# A minibinder against an RNA polymerase ECF-type sigma factor from Prolixibacteraceae

Target sequence: MHITNNEPDKNLWEDVRKGSDAAFEKLYLQYVRLLYRYGLKFTSQGQLIEDCIQELFSGIIKYHKTLSHTDNIKYYLLRSFKNKLIRILKKEQKYSVDEDNNYYFEVQFSIEHEIMQTEEERNRKKLLANAVKKLSSRQKEAIYLRYTNQLEYEEISSIMGMEVESCRNIIYKAIKTLRERIKETT

Starting binder sequence: MDLGFGLKIVALVIGDPEEKLKAVKLLESMAESSGDDSEEHRELLARIRAEKRKVEEEVRRQRRRSR

The two are predicted to dock like this:
């Protein structure tokens, strides 16, 4: 019988906390692209995102002995990264807000493509893209964290600075909006 | 293009298995044509294909009940 390690986050994070360079390299390589993609939802300034990531990981390696324990590395890194990025954006006055005074969060679902597709396929692509465009920034972020990053409601609510029940409601309303938009245009 | 986000939207929102299959096939086609060779992209394509297989079984079940 083969025993699989389906909880690698605990081992990896604890090795990073102990100062293992190999664990740190694995952590960086495993999460850097996820963090960069998340940063792009808040700003198009790639260099600012890169600087924020470097600050985060430099802090991890420099202060490894005082790092908090976590059972979910992805959640820890997304939360820490967002907090740093938003603080930087505020200081540089390089942020936008939607009607509810939330930070802009944009998901690029649809791109005009050179790919030849049938009329039905083009229409379906536009339908999906337009439905996503109708979501508020809070709705987009909550869906992204919940379904693209597979975070739990408690973790999402912590990242987004809201009550857990509000987070559930935002996700419910986002799904309802998507269903209405997709149904309306078929 | 965030095809992972699109895959989750399709899975959550489209109830009819026949329509869902069309949407998942579109996502597969877009992923196959991207030219991205990264391990992350290969994992994404594998997830899309796994969803396609799941939906194909749903379609088969629906057709059997219709007979």
């Amino acid at each position: 019988m083969h025993i699989t390690n389906n909880e690698p986050d605990k081992n990896l994070w604890e090795d990073v906390r102990k100062g293992s360079d190999a664990a740190f390299e694995k952590l960086y390589l495993q999460y850097v692209r996820l963090l960069y993609r998340y940063g792009l939802k808040f700003t198009s300034q790639g260099q600012l995102i890169e600087d924020c990531i470097q600050e985060l990981f430099s802090g991890i390696i420099k202060y490894h002995k005082t790092l908090s324990h976590t059972d979910n590395i992805k959640y820890y890194l997304l939360r820490s990264f967002k907090n740093k990025l938003i603080r930087i954006l505020k200081k540089e006055q390089k942020y936008s807000v939607d009607e509810d005074n939330n930070y802009y969060f944009e998901v690029q679902f649809s791109i005009e493509h050179e790919i030849m597709q049938t009329e039905e396929e083009r229409n379906r692509k536009k339908l999906l893209a337009n439905a996503v465009k109708k979501l508020s920034s809070r709705q987009k972020e909550a869906i992204y964290l919940r379904y693209t990053n597979q975070l739990e409601y408690e973790e999402i609510s912590s990242i987004m600075g809201m009550e857990v029940e509000s987070c559930r409601n935002i996700i419910y309303k986002a799904i309802k909006t998507l269903r209405e938009r997709i149904k309306e245009t078929t | 293009m965030d095809l992972g986000f699109g895959l989750k939207i399709v899975a959550l929102v489209i109830g009819d298995p026949e329509e869902k299959l069309k949407a998942v096939k579109l996502l597969e086609s877009m992923a196959e044509s991207s030219g991205d060779d990264s391990e992350e992209h290969r994992e994404l394509l594998a997830r899309i294909r796994a969803e396609k297989r799941k939906v194909e079984e749903e379609v088969r079940r629906q057709r059997r009940r219709s007979r």

All structures and binding outcomes described here were predicted by computation, not measured.

## Glu40Trp

The first step, Glu40Trp, left predicted binding essentially unchanged. Glu40, in the binder's third helix, had formed a salt bridge with target Arg37, whereas the tryptophan lay against Arg33 and Arg37. An indole can stack on arginine side chains, which may have offset the lost charge pair. The starting design remained the baseline.

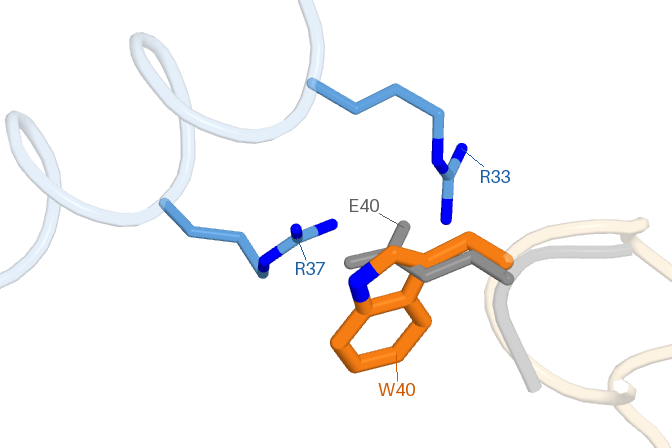
Glu40Trp beside target Arg33 and Arg37, with the old side chain in gray, the new one in orange and target residues in blue. These views use one predicted model apiece and draw its polar contacts as dashes; some don't hold up in repeat predictions, and the text doesn't count them.

## Ile9Met + Glu19Met

Ile9Met + Glu19Met underperformed badly in silico. Ile9, in the binder's first helix, had rested on target Leu178, and Glu19, in the second, had paired with target Arg124. The variant could not be placed reliably on the target. Losing a branched side chain, a salt bridge or both could have been responsible, and neither change was kept.

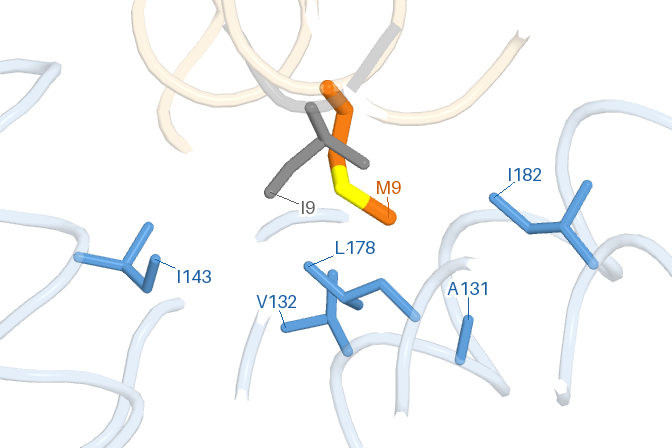
Ile9Met, overlaid on the earlier pose, near target Val132, Ile143, Leu178 and Ile182.

## Phe5Asn

Phe5Asn was predicted to diminish binding drastically. From the first helix, Phe5 had nestled among target Val107, Val132, Ile143 and Tyr144; with asparagine, no dependable binding mode emerged. A small polar amide probably could neither fill this hydrophobic pocket nor repay the cost of its own burial. Phenylalanine stayed.

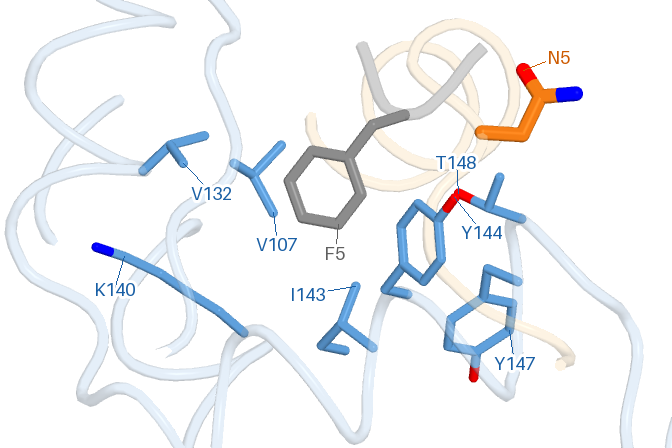
Phe5Asn, overlaid on the earlier pose, among target Val107, Val132, Ile143 and Tyr144.

## Gly4Glu

With Gly4Glu, the binder outperformed the baseline in silico. Gly4, in the first helix, had only grazed target Thr148, and the glutamate now lay against it. The added contact may have helped, as may glutamate's greater preference for helices. This variant became the baseline.

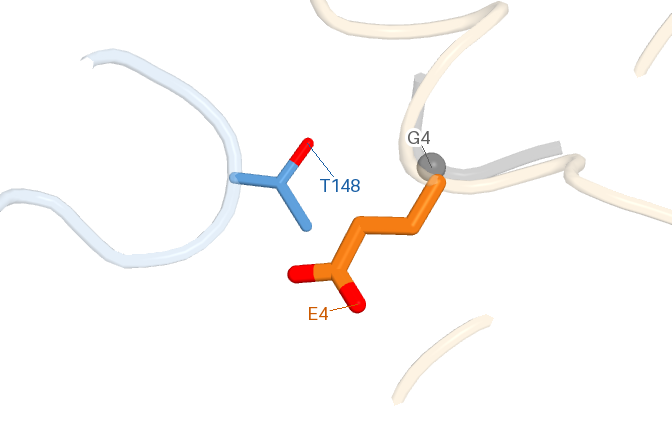
Gly4Glu next to target Thr148.

## Asp2Ile

A steep drop in predicted binding followed Asp2Ile. Asp2, in the binder's N-terminal loop, had formed a salt bridge with target Lys41, touched Val107 and hydrogen-bonded to the Gln108 backbone through both its main chain and its side chain. The variant's position on the target was uncertain. Isoleucine can reproduce none of the carboxylate's polar interactions, which probably held this end in place. The change was discarded.

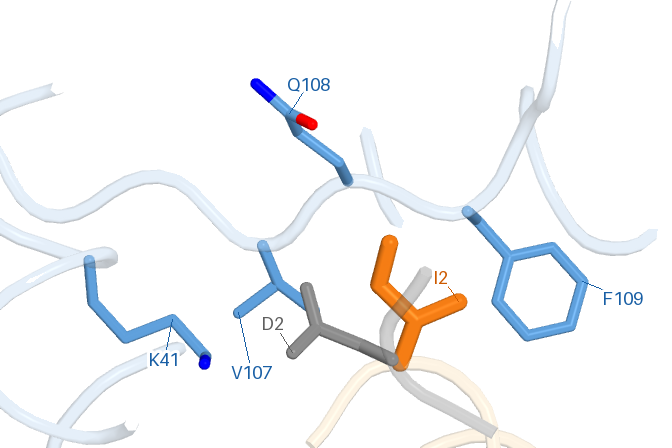
Asp2Ile, overlaid on the earlier pose, near target Lys41, Val107, Gln108 and Phe109.

## Lys8Phe + Val13Gln

The pair Lys8Phe + Val13Gln also underperformed by a wide margin in silico. In the first helix, Lys8 had leaned on target Tyr147, while Val13 had met Leu178, Arg179 and Ile182. No trustworthy complex was obtained. The ring might have crowded Tyr147, or the amide might have suited valine's largely nonpolar surroundings poorly; this step could not separate the two. Both were dropped.

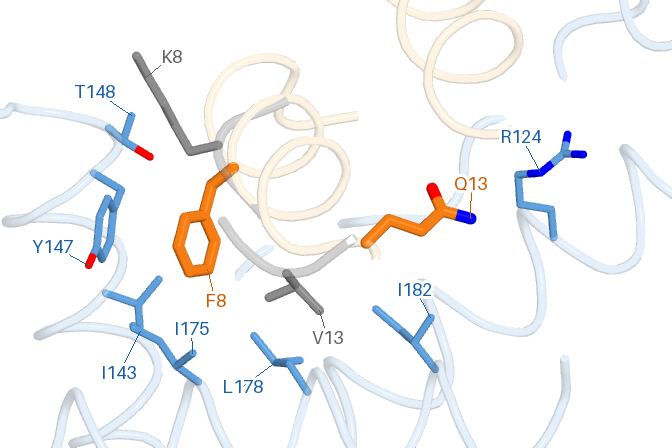
Lys8Phe + Val13Gln with target Tyr147, Thr148, Leu178 and Ile182.

## Lys8Thr + Ala23Trp

Lys8Thr + Ala23Trp was predicted to boost binding. Thr8 kept the lysine's contact with target Tyr147 and added a hydrogen bond to Thr148. In the second helix, Ala23 had scarcely reached target Arg124, but tryptophan covered Arg124, Leu128 and Ile182.

Binder Glu4 also gained salt bridges with target Arg37 and Lys41 and a hydrogen bond to Tyr144. A few interactions disappeared, including the salt bridge from binder Lys22 to target Glu120. Either change could have driven the gain, and both entered the baseline.

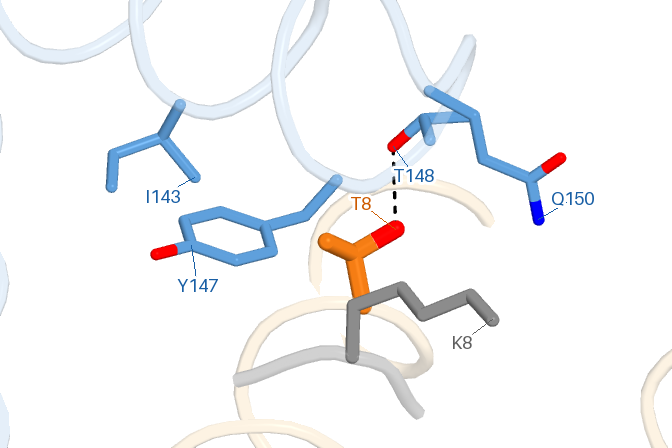
Lys8Thr near target Ile143, Tyr147, Thr148 and Gln150.

## Ile14Asn + Asp16Ser

In silico, Ile14Asn + Asp16Ser underperformed the baseline. Both positions lay in the loop after the binder's first helix. Ile14 had brushed target Ile182, Asn14 brushed Arg179 instead, and neither residue at position 16 engaged the target consistently. Binder Leu12 lost target Ile175 but gained Ile143 and a backbone hydrogen bond to Arg179. These mixed shifts offered no clear explanation, and the pair was set aside.

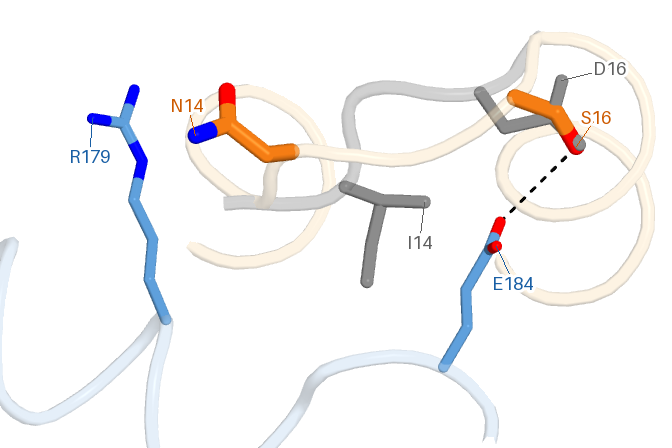
Ile14Asn + Asp16Ser, with the old binder overlaid on the new pose, near target Arg179 and Glu184.

## Ile9Leu

Ile9Leu was predicted to diminish binding. Both isomers sat against target Leu128 and Leu178, so the contacts did not account for the loss. Taken with the earlier methionine variant, the result suggested that isoleucine's β-branched shape mattered beyond its hydrophobicity. Ile9 was retained.

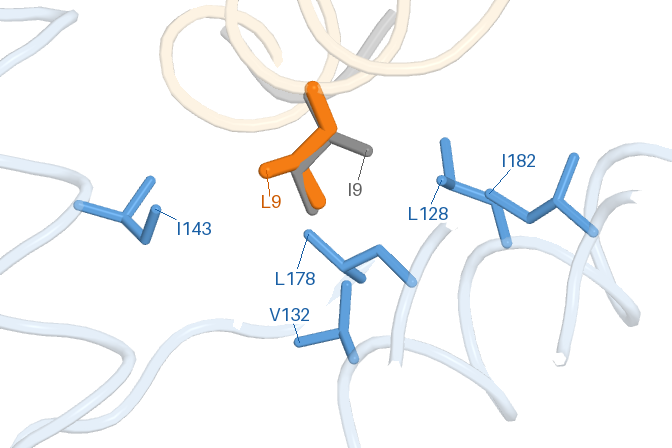
Ile9Leu among target Leu128, Val132, Ile143, Leu178 and Ile182.

## Val13Arg

Predicted binding fell sharply with Val13Arg. Valine had fitted against target Leu178 and Arg179, whereas arginine left Leu178 and only skimmed Arg179, a residue of like charge. Farther away, binder Glu4 lost its salt bridge to target Lys41, and binder Phe5 lost target Tyr144. As with the glutamine variant, a long polar side chain seemed ill suited to this site, and valine stayed.

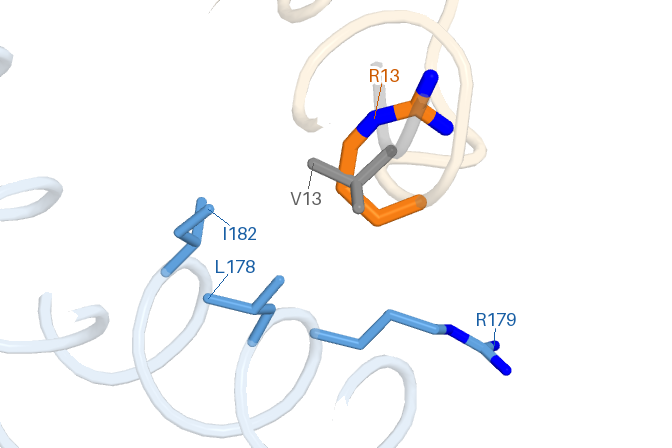
Val13Arg facing target Leu178, Arg179 and Ile182.

## Leu3Gln

The Leu3Gln variant underperformed in silico. Leu3, in the first helix, had no persistent partner on the target, and glutamine made only a glancing contact with Phe109. The neighboring Glu4, however, lost its salt bridge to target Lys41 and its packing against Tyr144. The cost may therefore have been indirect, through the seating of the helix. The baseline stood.

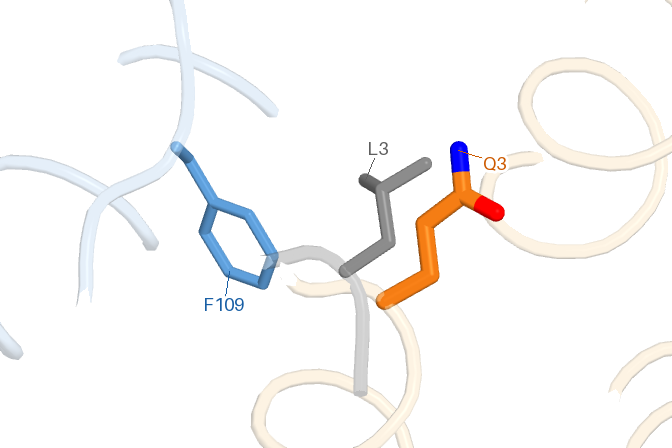
Leu3Gln beside target Phe109.

## Gly15Lys

Gly15Lys made no appreciable difference to predicted binding. Neither residue at this loop position kept in contact with the target, and the only addition was packing between binder Asp2 and target Lys41. The lysine presumably stayed in solvent, and it was not adopted.

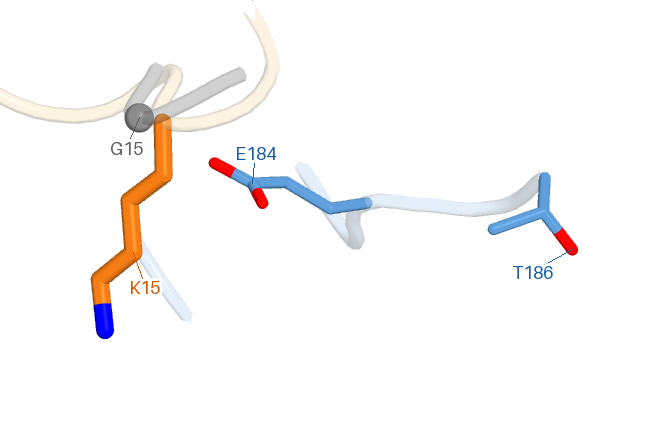
Gly15Lys with target Glu184 and Thr186.

## Trp23Tyr

Trp23Tyr outperformed the baseline in silico. Tyrosine preserved the contacts with target Arg124 and Ile182 but gave up Leu128. Binder Val10 now reached that leucine, while binder Ile14 settled against target Ile182 and binder Glu40 against target Arg33. The smaller ring may have let its neighbors approach more closely while still covering the patch. Tyr23 was carried forward.

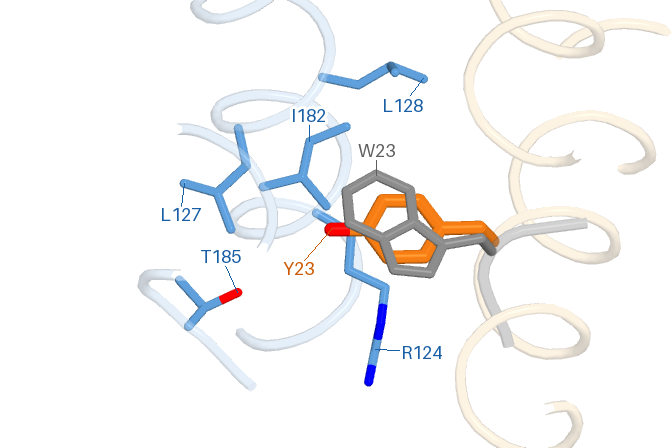
Trp23Tyr near target Arg124, Leu128 and Ile182.

## Leu26Ile

With Leu26Ile, the binder performed on a par with the baseline in silico. From the second helix, both residues lay across target Glu121, Arg124 and Lys125. The aliphatic stems of these charged residues probably formed a surface that was forgiving about branching. Leucine was kept.

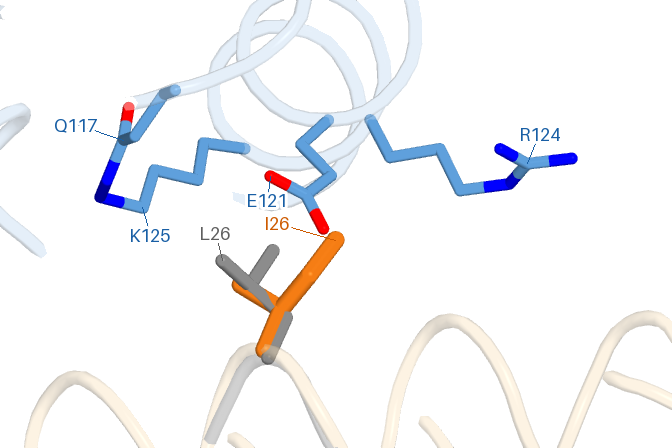
Leu26Ile against target Glu121, Arg124 and Lys125.

## Gly6Ala

Predicted binding held level after Gly6Ala. Gly6, in the first helix, had been at the edge of contact with target Phe109 and Leu128. Alanine pressed on Phe109, as did binder Asp2 and Phe5 in this variant. There was apparently room for a methyl group, but the extra contacts brought no clear benefit, and the baseline was unchanged.

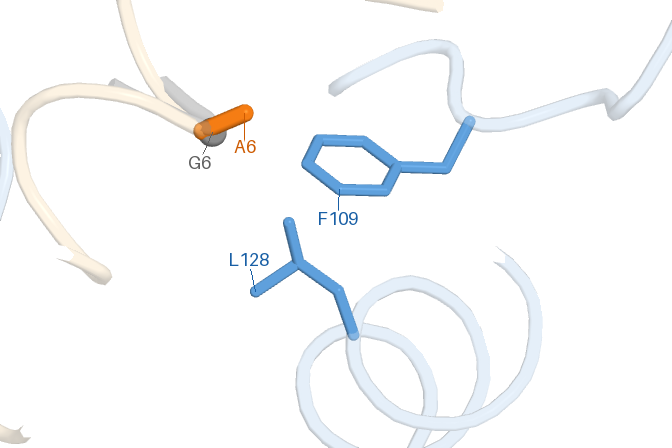
Gly6Ala near target Phe109 and Leu128.

## Leu26Lys

Leu26Lys was predicted to diminish binding severely. The binder shifted on the target, and the lysine left Glu121, Arg124 and Lys125 for marginal contacts with Ile111, Glu112 and Glu114. Binder Phe5 lost target Val132, and binder Ile9 traded target Leu178 for Phe109 and Val132. Since isoleucine had been tolerated, the likely trouble was a positive charge facing the target's Arg124 and Lys125. The change was rejected.

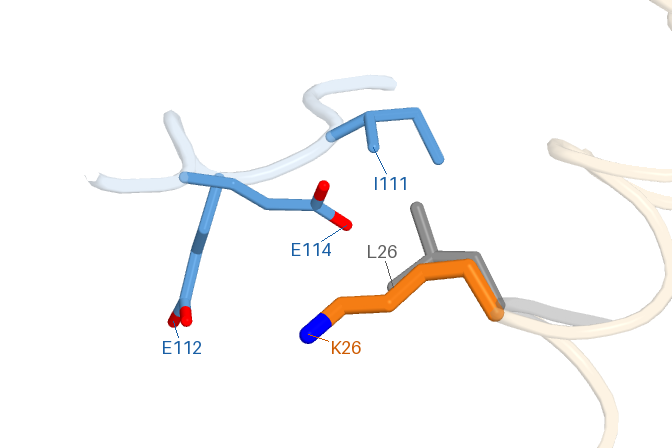
Leu26Lys, with the old binder overlaid on the new pose, near target Ile111, Glu112 and Glu114.

## Met30Gln + Arg47Glu

Met30Gln + Arg47Glu neither boosted nor diminished predicted binding to any real extent. Met30, in the second helix, had rested on target Lys125, whereas glutamine only grazed Lys125 and Gln117. In the third helix, Arg47 had sat near the like-charged target Arg37, and glutamate formed a salt bridge with it. A gain and a loss may have canceled, or both may have been minor. Neither change was kept.

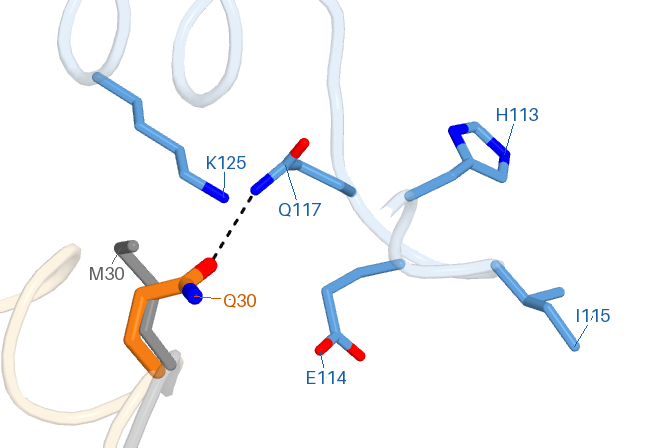
Met30Gln near target Ile115, Gln117 and Lys125.

## The resulting design

The best design was the baseline established by Trp23Tyr, which differed from the start by Gly4Glu + Lys8Thr + Ala23Tyr. It far outperformed the starting binder in silico, and its interface was predicted with confidence.

Final binder sequence: MDLEFGLTIVALVIGDPEEKLKYVKLLESMAESSGDDSEEHRELLARIRAEKRKVEEEVRRQRRRSR

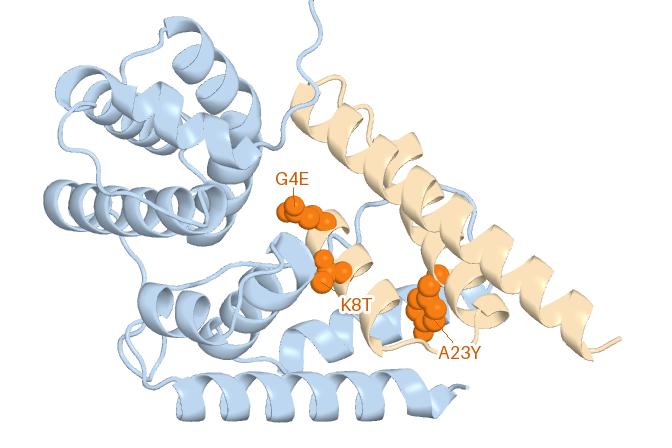
The whole final complex, with the target in pale blue, the binder in pale orange and side chains that differ from the start as orange spheres.

## What this target wants from a binder

The predictions favored a closely fitted hydrophobic face on the binder's first helix. Phe5 supplied an aromatic ring to the pocket lined by target Val107, Val132, Leu135, Ile143 and Tyr144. The β-branched Ile9 and Val13 met target Leu178, with Val10 and Leu12 extending the surface to target Leu128, Tyr147 and Ile175.

Around this core, the favored design placed acidic binder residues opposite basic target ones: Asp2 at Lys41, Glu4 at Arg37 and Lys41, and Glu19 at Arg124. Its small, polar Thr8 hydrogen-bonded to target Thr148, although neither Thr8 nor Glu19 was tested alone. On the second helix, the predictions preferred tyrosine to tryptophan at position 23, against target Arg124 and Ile182, and accepted either leucine or isoleucine at 26.

The predictions argued against polar side chains at binder positions 5 and 13, positive charge at 26 and a hydrophobic replacement for Asp2. Even Ile9Leu carried a cost, as did changing Leu3, which had little direct contact. Extra contacts at position 6 and changes on the third helix brought no clear predicted gain.